The target is the His-Xaa-Ser system protein HxsD from Kosakonia, or possibly one domain of it.

Target sequence: MNYINRISSNPWDYTLYQIIDGGFVLKVIFSEGVYKVDIERYFLFAADEIIKPLDAEYMKVLLESIRCDYARFQSQEITKESVSDWLCYCG

Starting nanobody, numbered sequentially along the chain: QVQLQESGGGLVQAGGSLRLSCVASGRTSSLNATVWFRQAPGKERKFVAAIGSGLTFAAESVKGRFTISRDNAKNTVHLQMNSLKPEDTAVYYCHSNDKEEGKSYWGKGTQVTVSS

Co-folded model of the target and the binder:
């Protein structure tokens, strides 16, 4: 049973999920290294921290902030395994 | 490796308060965010509140009633639950993740029962 819904995305850029009765999980793609290897990073946000989740310009500004000032958002970063546990709880 | 243990649950009347604790032991130095979830009987596990190194936030249904905090000296995260309602009845689980090793950990849960 899924407790999280994809509500917006842009390929190779981001995916935004909404948690039922909760905030958001935001998957952000970073391009790093000599070969520009894509790295997926996941961040928790409260419901009131993403106020226009379907607005492309709003999301662009948020993503730029995360990519340019990653240290600011690191305290709310979670692992892919944590997201998998939350998305697919079966036990 | 890390072990998480919840405590502080119990039976309380509506309008009452409880304070939950999640104590981490073992190799805790690289733990990152701690998140509380809850699961009512026959229902899905739901997000409650999260705390990173300095940032906190909570689900809308508990905002203003529940406060999450961290005591780094004791490797403990607390969930202060005020103005409890029968719909808050659930098993409460803490979860944390080790960003350096890419591992996640769950506690065994603590029961909270709110009577009307």
């Amino acid at each position: 049973m899924n407790y999280i819904n994809r509500i917006s995305s842009n390929p190779w850029d981001y995916t935004l999920y909404q948690i039922i009765d909760g905030g958001f999980v935001l998957k952000v793609i970073f391009s790093e290294g000599v070969y520009k290897v894509d790295i997926e990073r996941y961040f928790l946000f409260a419901a009131d921290e993403i106020i226009k989740p379907l607005d492309a310009e709003y999301m662009k500004v948020l993503l730029e902030s995360i990519r340019c000032d990653y240290a600011r958002f690191q305290s709310q970063e979670i692992t892919k395994e944590s997201v998998s546990d939350w998305l697919c709880y079966c036990g | 490796q890390v072990q998480l243990q919840e405590s502080g649950g119990g039976l309380v009347q509506a309008g009452g308060s409880l304070r939950l604790s999640c104590v981490a032991s073992g190799r805790t130095s690289s733990l990152n965010a701690t998140v509380w979830f809850r699961q009512a009987p026959g229902k899905e596990r739901k997000f409650v509140a999260a705390i990173g190194s300095g940032l906190t936030f909570a689900a809308e249904s508990v905002k203003g009633r529940f406060t999450i905090s961290r005591d780094n000296a004791k490797n403990t995260v607390h969930l202060q639950m005020n103005s409890l309602k029968p719909e808050d009845t659930a098993v409460y689980y803490c979860h944390s993740n080790d960003k350096e090793e890419g591992k996640s950990y769950w506690g065994k849960g603590t029961q909270v029962t709110v009577s009307s």

All structures and effects on binding described here came from a structure prediction model, not from experiments.

## Round 1: N97R

N97R, in the binder's CDR3, ranked worse than the starting design. Neither sequence could be placed reliably on the target, so no contact explained why the long, positive side chain fared worse.

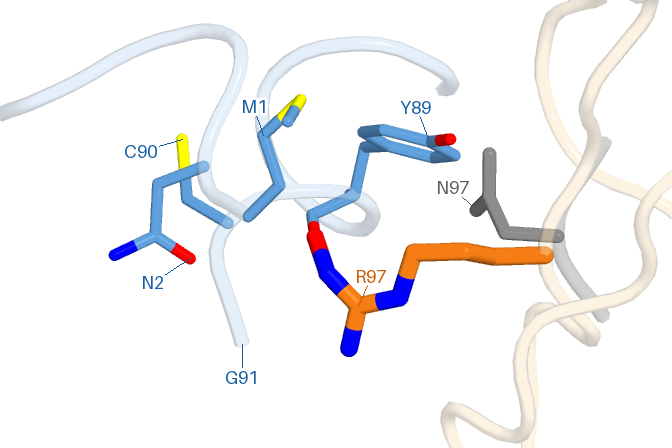
N97R near target M1, N2 and Y89 to G91, with the old binder laid onto the new pose, the old side chain gray, the new one orange and target residues blue. In every panel, a dashed line is a polar contact in that particular model; only those that persist from model to model count as bonds in the text.

## Round 2: G102P

G102P also came out behind in the prediction. Proline restricts a backbone that glycine leaves flexible, but with the binding position still uncertain, its effect on CDR3 could not be traced.

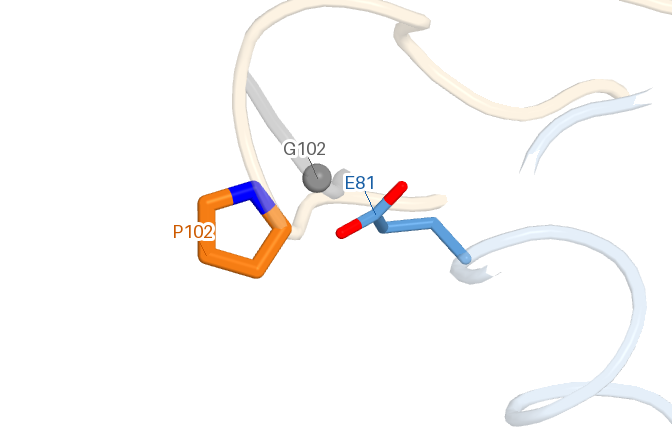
G102P near target E81, with the old binder laid onto the new pose.

## Round 3: S53D+D98N+S104F

The combination S53D+D98N+S104F ranked worse. It added a negative charge to CDR2, removed one from CDR3 and introduced an aromatic ring there. No dependable complex emerged, and the three effects could not be separated.

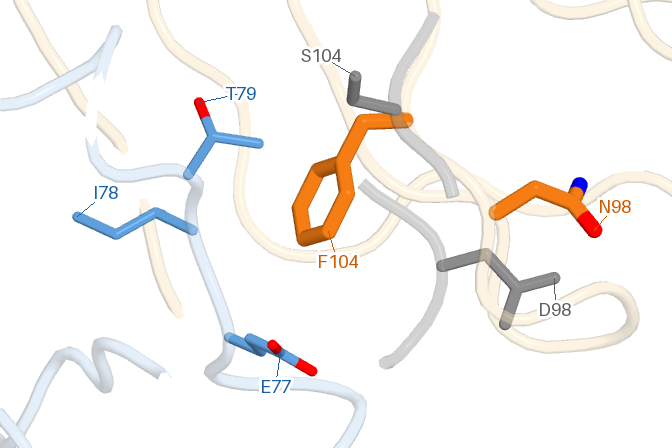
S104F and D98N near target E77, I78 and T79, with the old binder laid onto the new pose.

## Round 4: F57N

With F57N in CDR2, the binder came out behind. A hydrophobic ring gave way to a small polar amide, but the docking remained too uncertain to identify a lost contact. The starting sequence was still the working design.

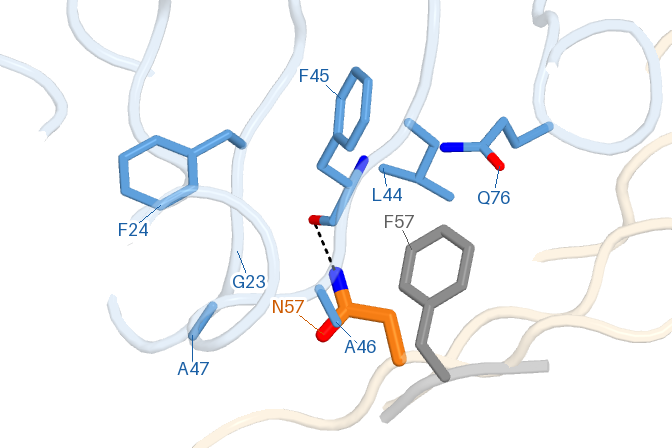
F57N near target G23, F24, L44 to A47 and Q76.

## Round 5: K99L

K99L, in CDR3, ranked better and became the working design. For the first time the model placed the binder with confidence, with L99 resting against the target loop of E77, I78 and T79. Leucine probably suited this patch because it can cover nonpolar atoms without burying a charge, as lysine might have to.

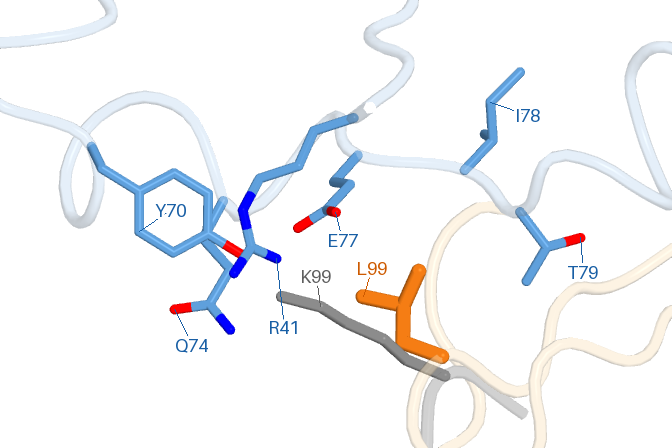
K99L near target R41, Y70, Q74 and E77 to T79.

## Round 6: L55Y+F57W+N97D

L55Y+F57W+N97D came out ahead, and all three mutations were carried forward. In CDR2, Y55 lay against target Q76, as leucine had. F57 had touched target F45 and A46, and the larger W57 extended that contact to G22, G23 and L44. In CDR3, D97 preserved asparagine's contact with target I78 and T79, including hydrogen bonds to the T79 backbone and the T79 and S82 side chains.

Elsewhere, binder H95 gained a hydrogen bond to target D85 and the binder's S53 backbone gained one to target S75, while binder N32 lost its bonds to the target backbone at Q74 and E77. The broader tryptophan contact was a plausible contributor, but no mutation was tested alone.

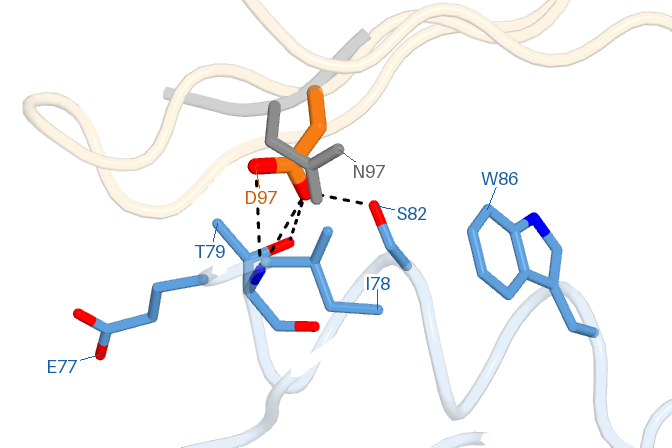
N97D near target E77, I78, T79, S82 and W86.

## Round 7: A59V

A59V, in CDR2, ranked worse than the working design. Alanine had touched target D21, and valine reached G22 as well. However, binder F47 lost G22 and picked up target W86, while binder H95 no longer lay against target D85. The branched side chain may have crowded its neighbors out of position.

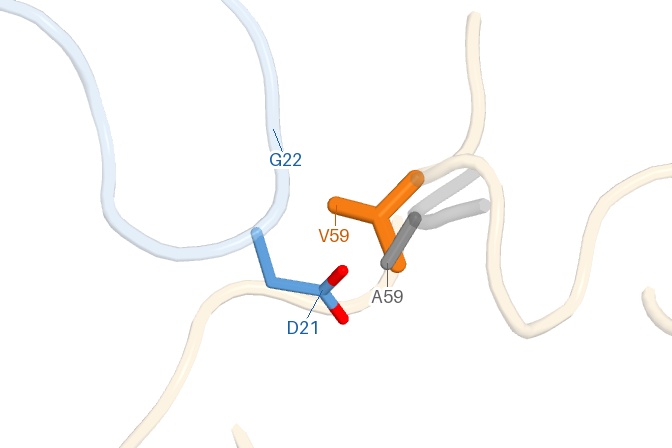
A59V near target D21 and G22.

## Round 8: Y55S

Y55S came out far behind in the prediction. Tyrosine had leaned on target Q76, whereas serine made no lasting contact. Binder N32 gained a hydrogen bond to the target's E77 backbone, but that did not compensate. This part of CDR2 apparently needed enough bulk to reach Q76.

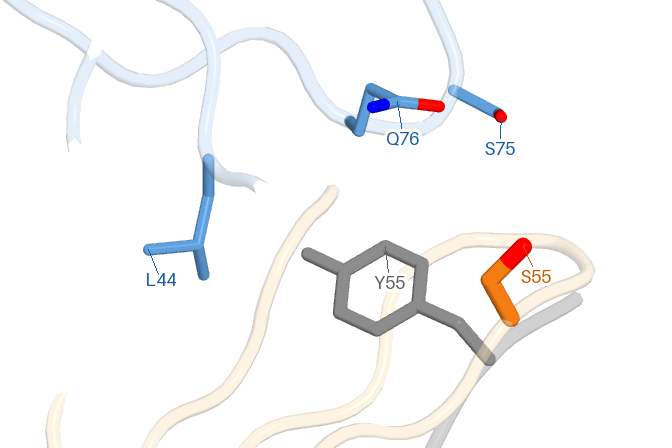
Y55S near target L44, S75 and Q76.

## Round 9: D97P

D97P ranked far worse, and the model could no longer settle the binder on the target. Aspartate had hydrogen-bonded to target T79 and S82. Proline has no polar side chain to do so and also constrains the backbone, so either change could have undone this CDR3 attachment.

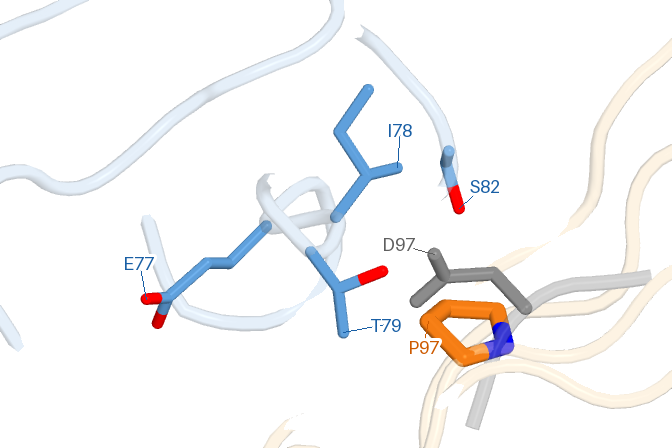
D97P near target E77, I78, T79 and S82.

## Round 10: D98E

The conservative CDR3 mutation D98E came out behind. Both acids only grazed target T79, so the local contacts did not explain the result. Farther away, binder E44 lost contact with target N2, and binder H95 stopped resting against target D85.

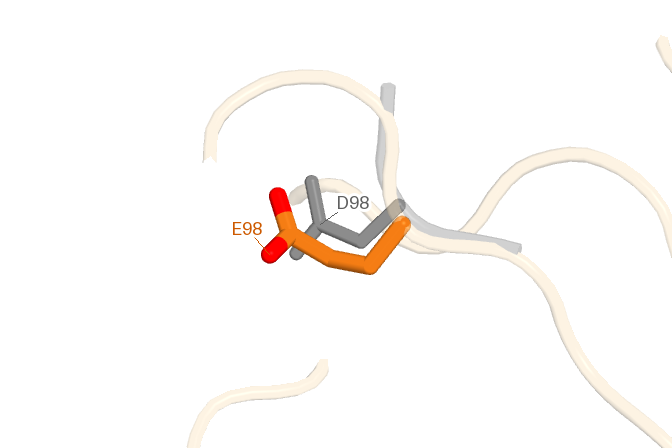
D98E, with no target residue close enough to be drawn.

## Round 11: A59Q

With A59Q, the design ranked far worse. Despite its length, glutamine only brushed target D21, where alanine had sat closely. Binder S61 lost a hydrogen bond to D21 and binder F47 lost target G22, although binder K46 and K63 formed salt bridges with target D21 and D48, respectively. Together with the valine result, this suggested little room at position 59.

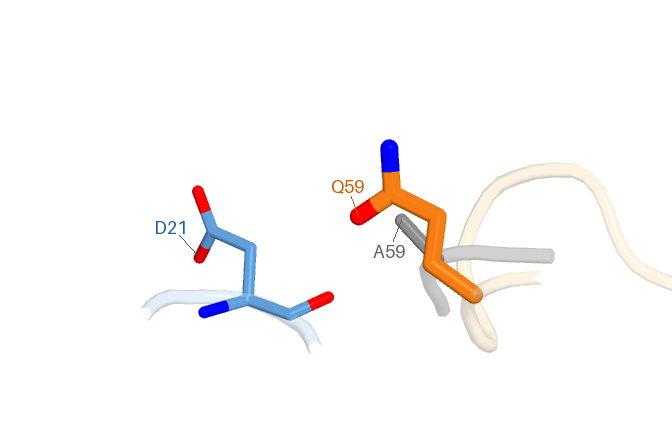
A59Q near target D21.

## Round 12: S104R

S104R, in CDR3, came out far behind. Serine had sat against E81 and S82 in a target helix, hydrogen-bonding to D85 and, through its own backbone, to E81. Arginine formed a salt bridge with D85, but the backbone bond disappeared, as did binder H95's hydrogen bond to D85 and its contact with S82. The long side chain probably disrupted a close fit that was worth more than the charge pairing.

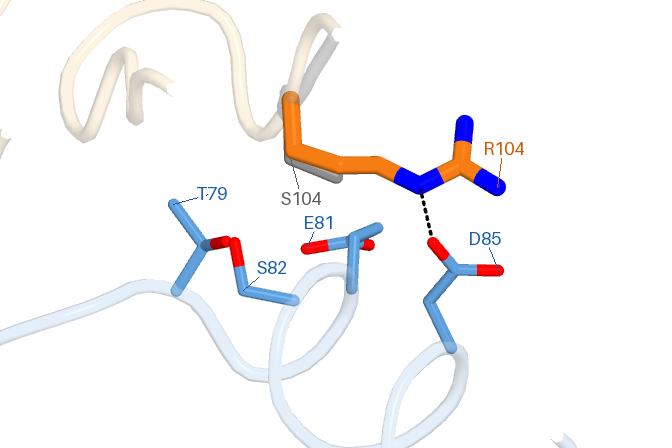
S104R near target T79, E81, S82 and D85.

## Round 13: D97R+D98N+L99I

D97R+D98N+L99I ranked far worse and left the binding position unresolved. It reversed the charge at 97, neutralized 98 and moved the branch point at 99, all beside the target's E77 to T79 loop. Disruption of the D97 hydrogen bonds was a reasonable suspect, though not an isolated cause.

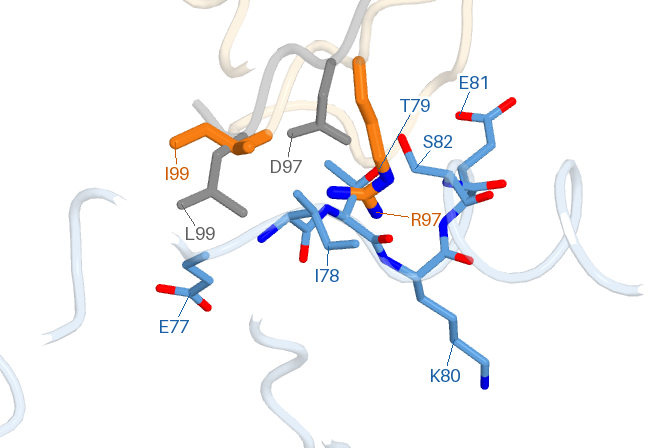
D97R and L99I near target E77 to S82, with the variant laid onto the earlier design's pose.

## Round 14: N32M+W57M+D97V

The prediction put N32M+W57M+D97V far behind, again without a reliable complex. The mutations removed the CDR1 amide at a position that had hydrogen-bonded to the target's S75 backbone, the ring covering target L44 to A46, and the carboxylate facing target T79 and S82. Any of these could have contributed.

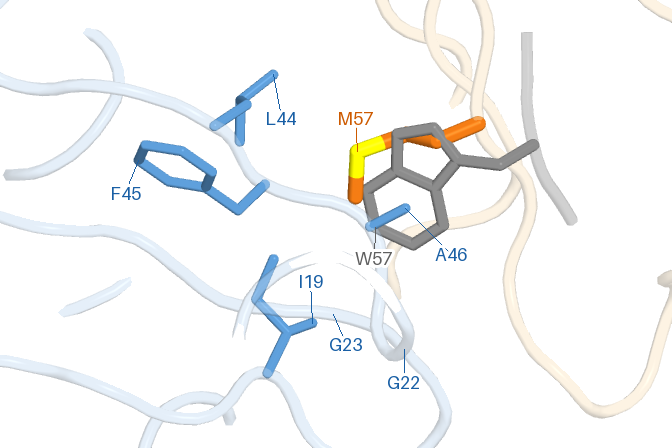
W57M near target I19, G22, G23 and L44 to A46.

## Round 15: G52I

G52I, in CDR2, came out ahead and joined the working design. Glycine had made no stable contact, while isoleucine settled against target S75 and Q76, probably filling an empty space. Binder Y55 gave up Q76, and the binder's S53 backbone lost its hydrogen bond to S75. Meanwhile, binder N32 gained a hydrogen bond to the target's E77 backbone and framework R45 gained one to target Y3.

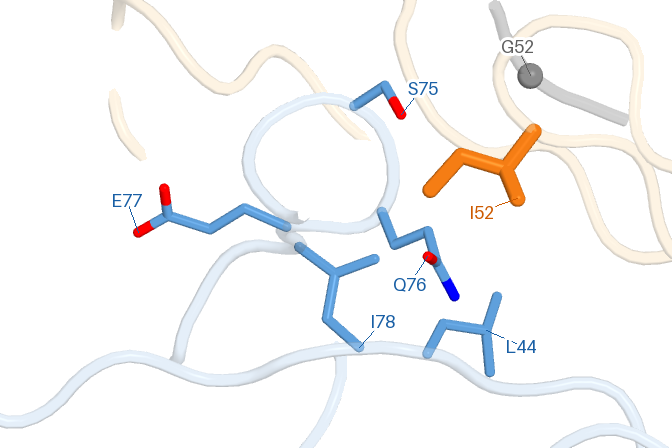
G52I near target L44 and S75 to I78.

## Round 16: S104A

S104A ranked about level with the working design, so serine stayed. Alanine kept the contact with target E81 and S82 but lost the hydrogen bonds to E81 and D85, while binder R45 gained one to target Y89. Given the arginine result, small size seemed to matter more here than the hydroxyl.

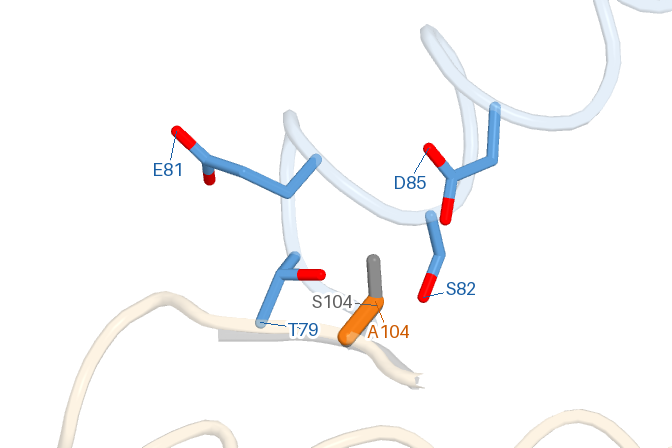
S104A near target T79, E81, S82 and D85.

## Round 17: I52F

I52F ranked far worse. Phenylalanine kept target Q76 and reached L44 but lost S75. Neighboring binder S53 lost its hydrogen bond to the target's S75 backbone, and framework R45 lost its bond to target Y3. The rigid ring was probably too large or the wrong shape for the space isoleucine filled.

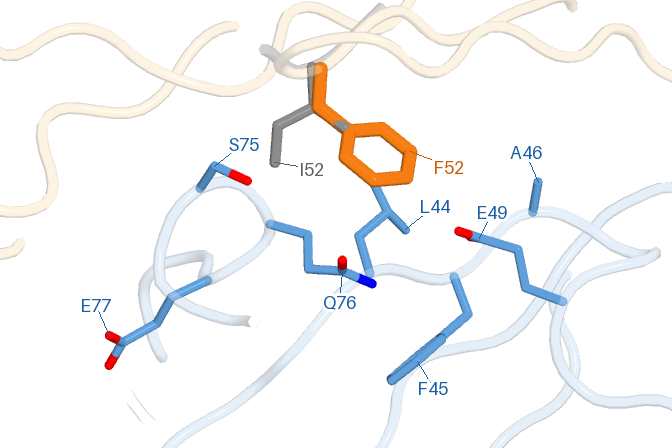
I52F near target L44 to A46, E49 and S75 to E77.

## Round 18: S53N

S53N, in CDR2, came out about even and was not adopted. Like serine, asparagine touched target S75 and hydrogen-bonded to its backbone, so either small polar residue appeared to serve.

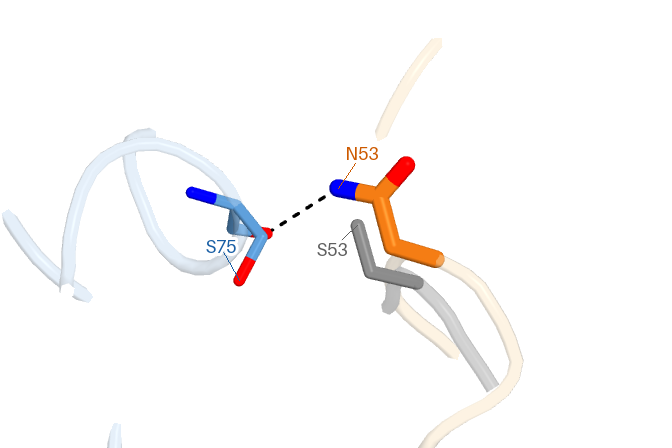
S53N near target S75.

## What the predictions favored

The best design came from round 15 and carried G52I+L55Y+F57W+N97D+K99L. It ranked far better than the start and had a confidently predicted interface.

Final sequence: QVQLQESGGGLVQAGGSLRLSCVASGRTSSLNATVWFRQAPGKERKFVAAIISGYTWAAESVKGRFTISRDNAKNTVHLQMNSLKPEDTAVYYCHSDDLEEGKSYWGKGTQVTVSS

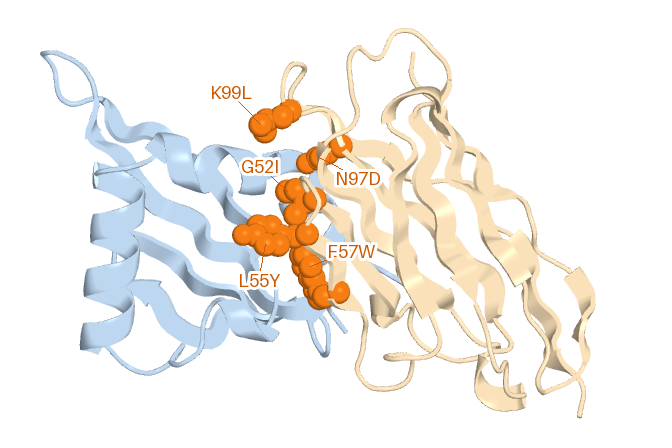
The final complex, with the target pale blue, the binder pale orange and the side chains that differ from the start as orange spheres.

In CDR3, the predictions favored leucine at 99 against the target's E77 to T79 loop, and a short hydrogen-bonding residue at 97, aspartate or asparagine, facing T79 and S82. Binder H95 and a small residue at 104, serine or alanine, fitted along the target's E81 to W86 helix.

In CDR2, they favored a medium-sized aliphatic residue at 52 against target S75 and Q76, a small polar residue at 53, and an aromatic ring at 57 over target L44 to A46. Bulk at 55 mattered before I52 took over the Q76 contact, and was not retested afterward.

Binder N32 bonded to the target's E77 backbone. Binder V35, F37, R45 and W106 covered the target's Y3 and W86 patch, and binder F47 met target I19, D21 and G22. None of these positions was varied alone, so their preferences remained open.

The mutations to avoid, according to the predictions, were proline at 97, serine at 55, glutamate at 98, and larger side chains where space seemed tight: phenylalanine at 52, valine or glutamine at 59, and arginine at 104. New salt bridges did not rescue designs that lost the close fit around them.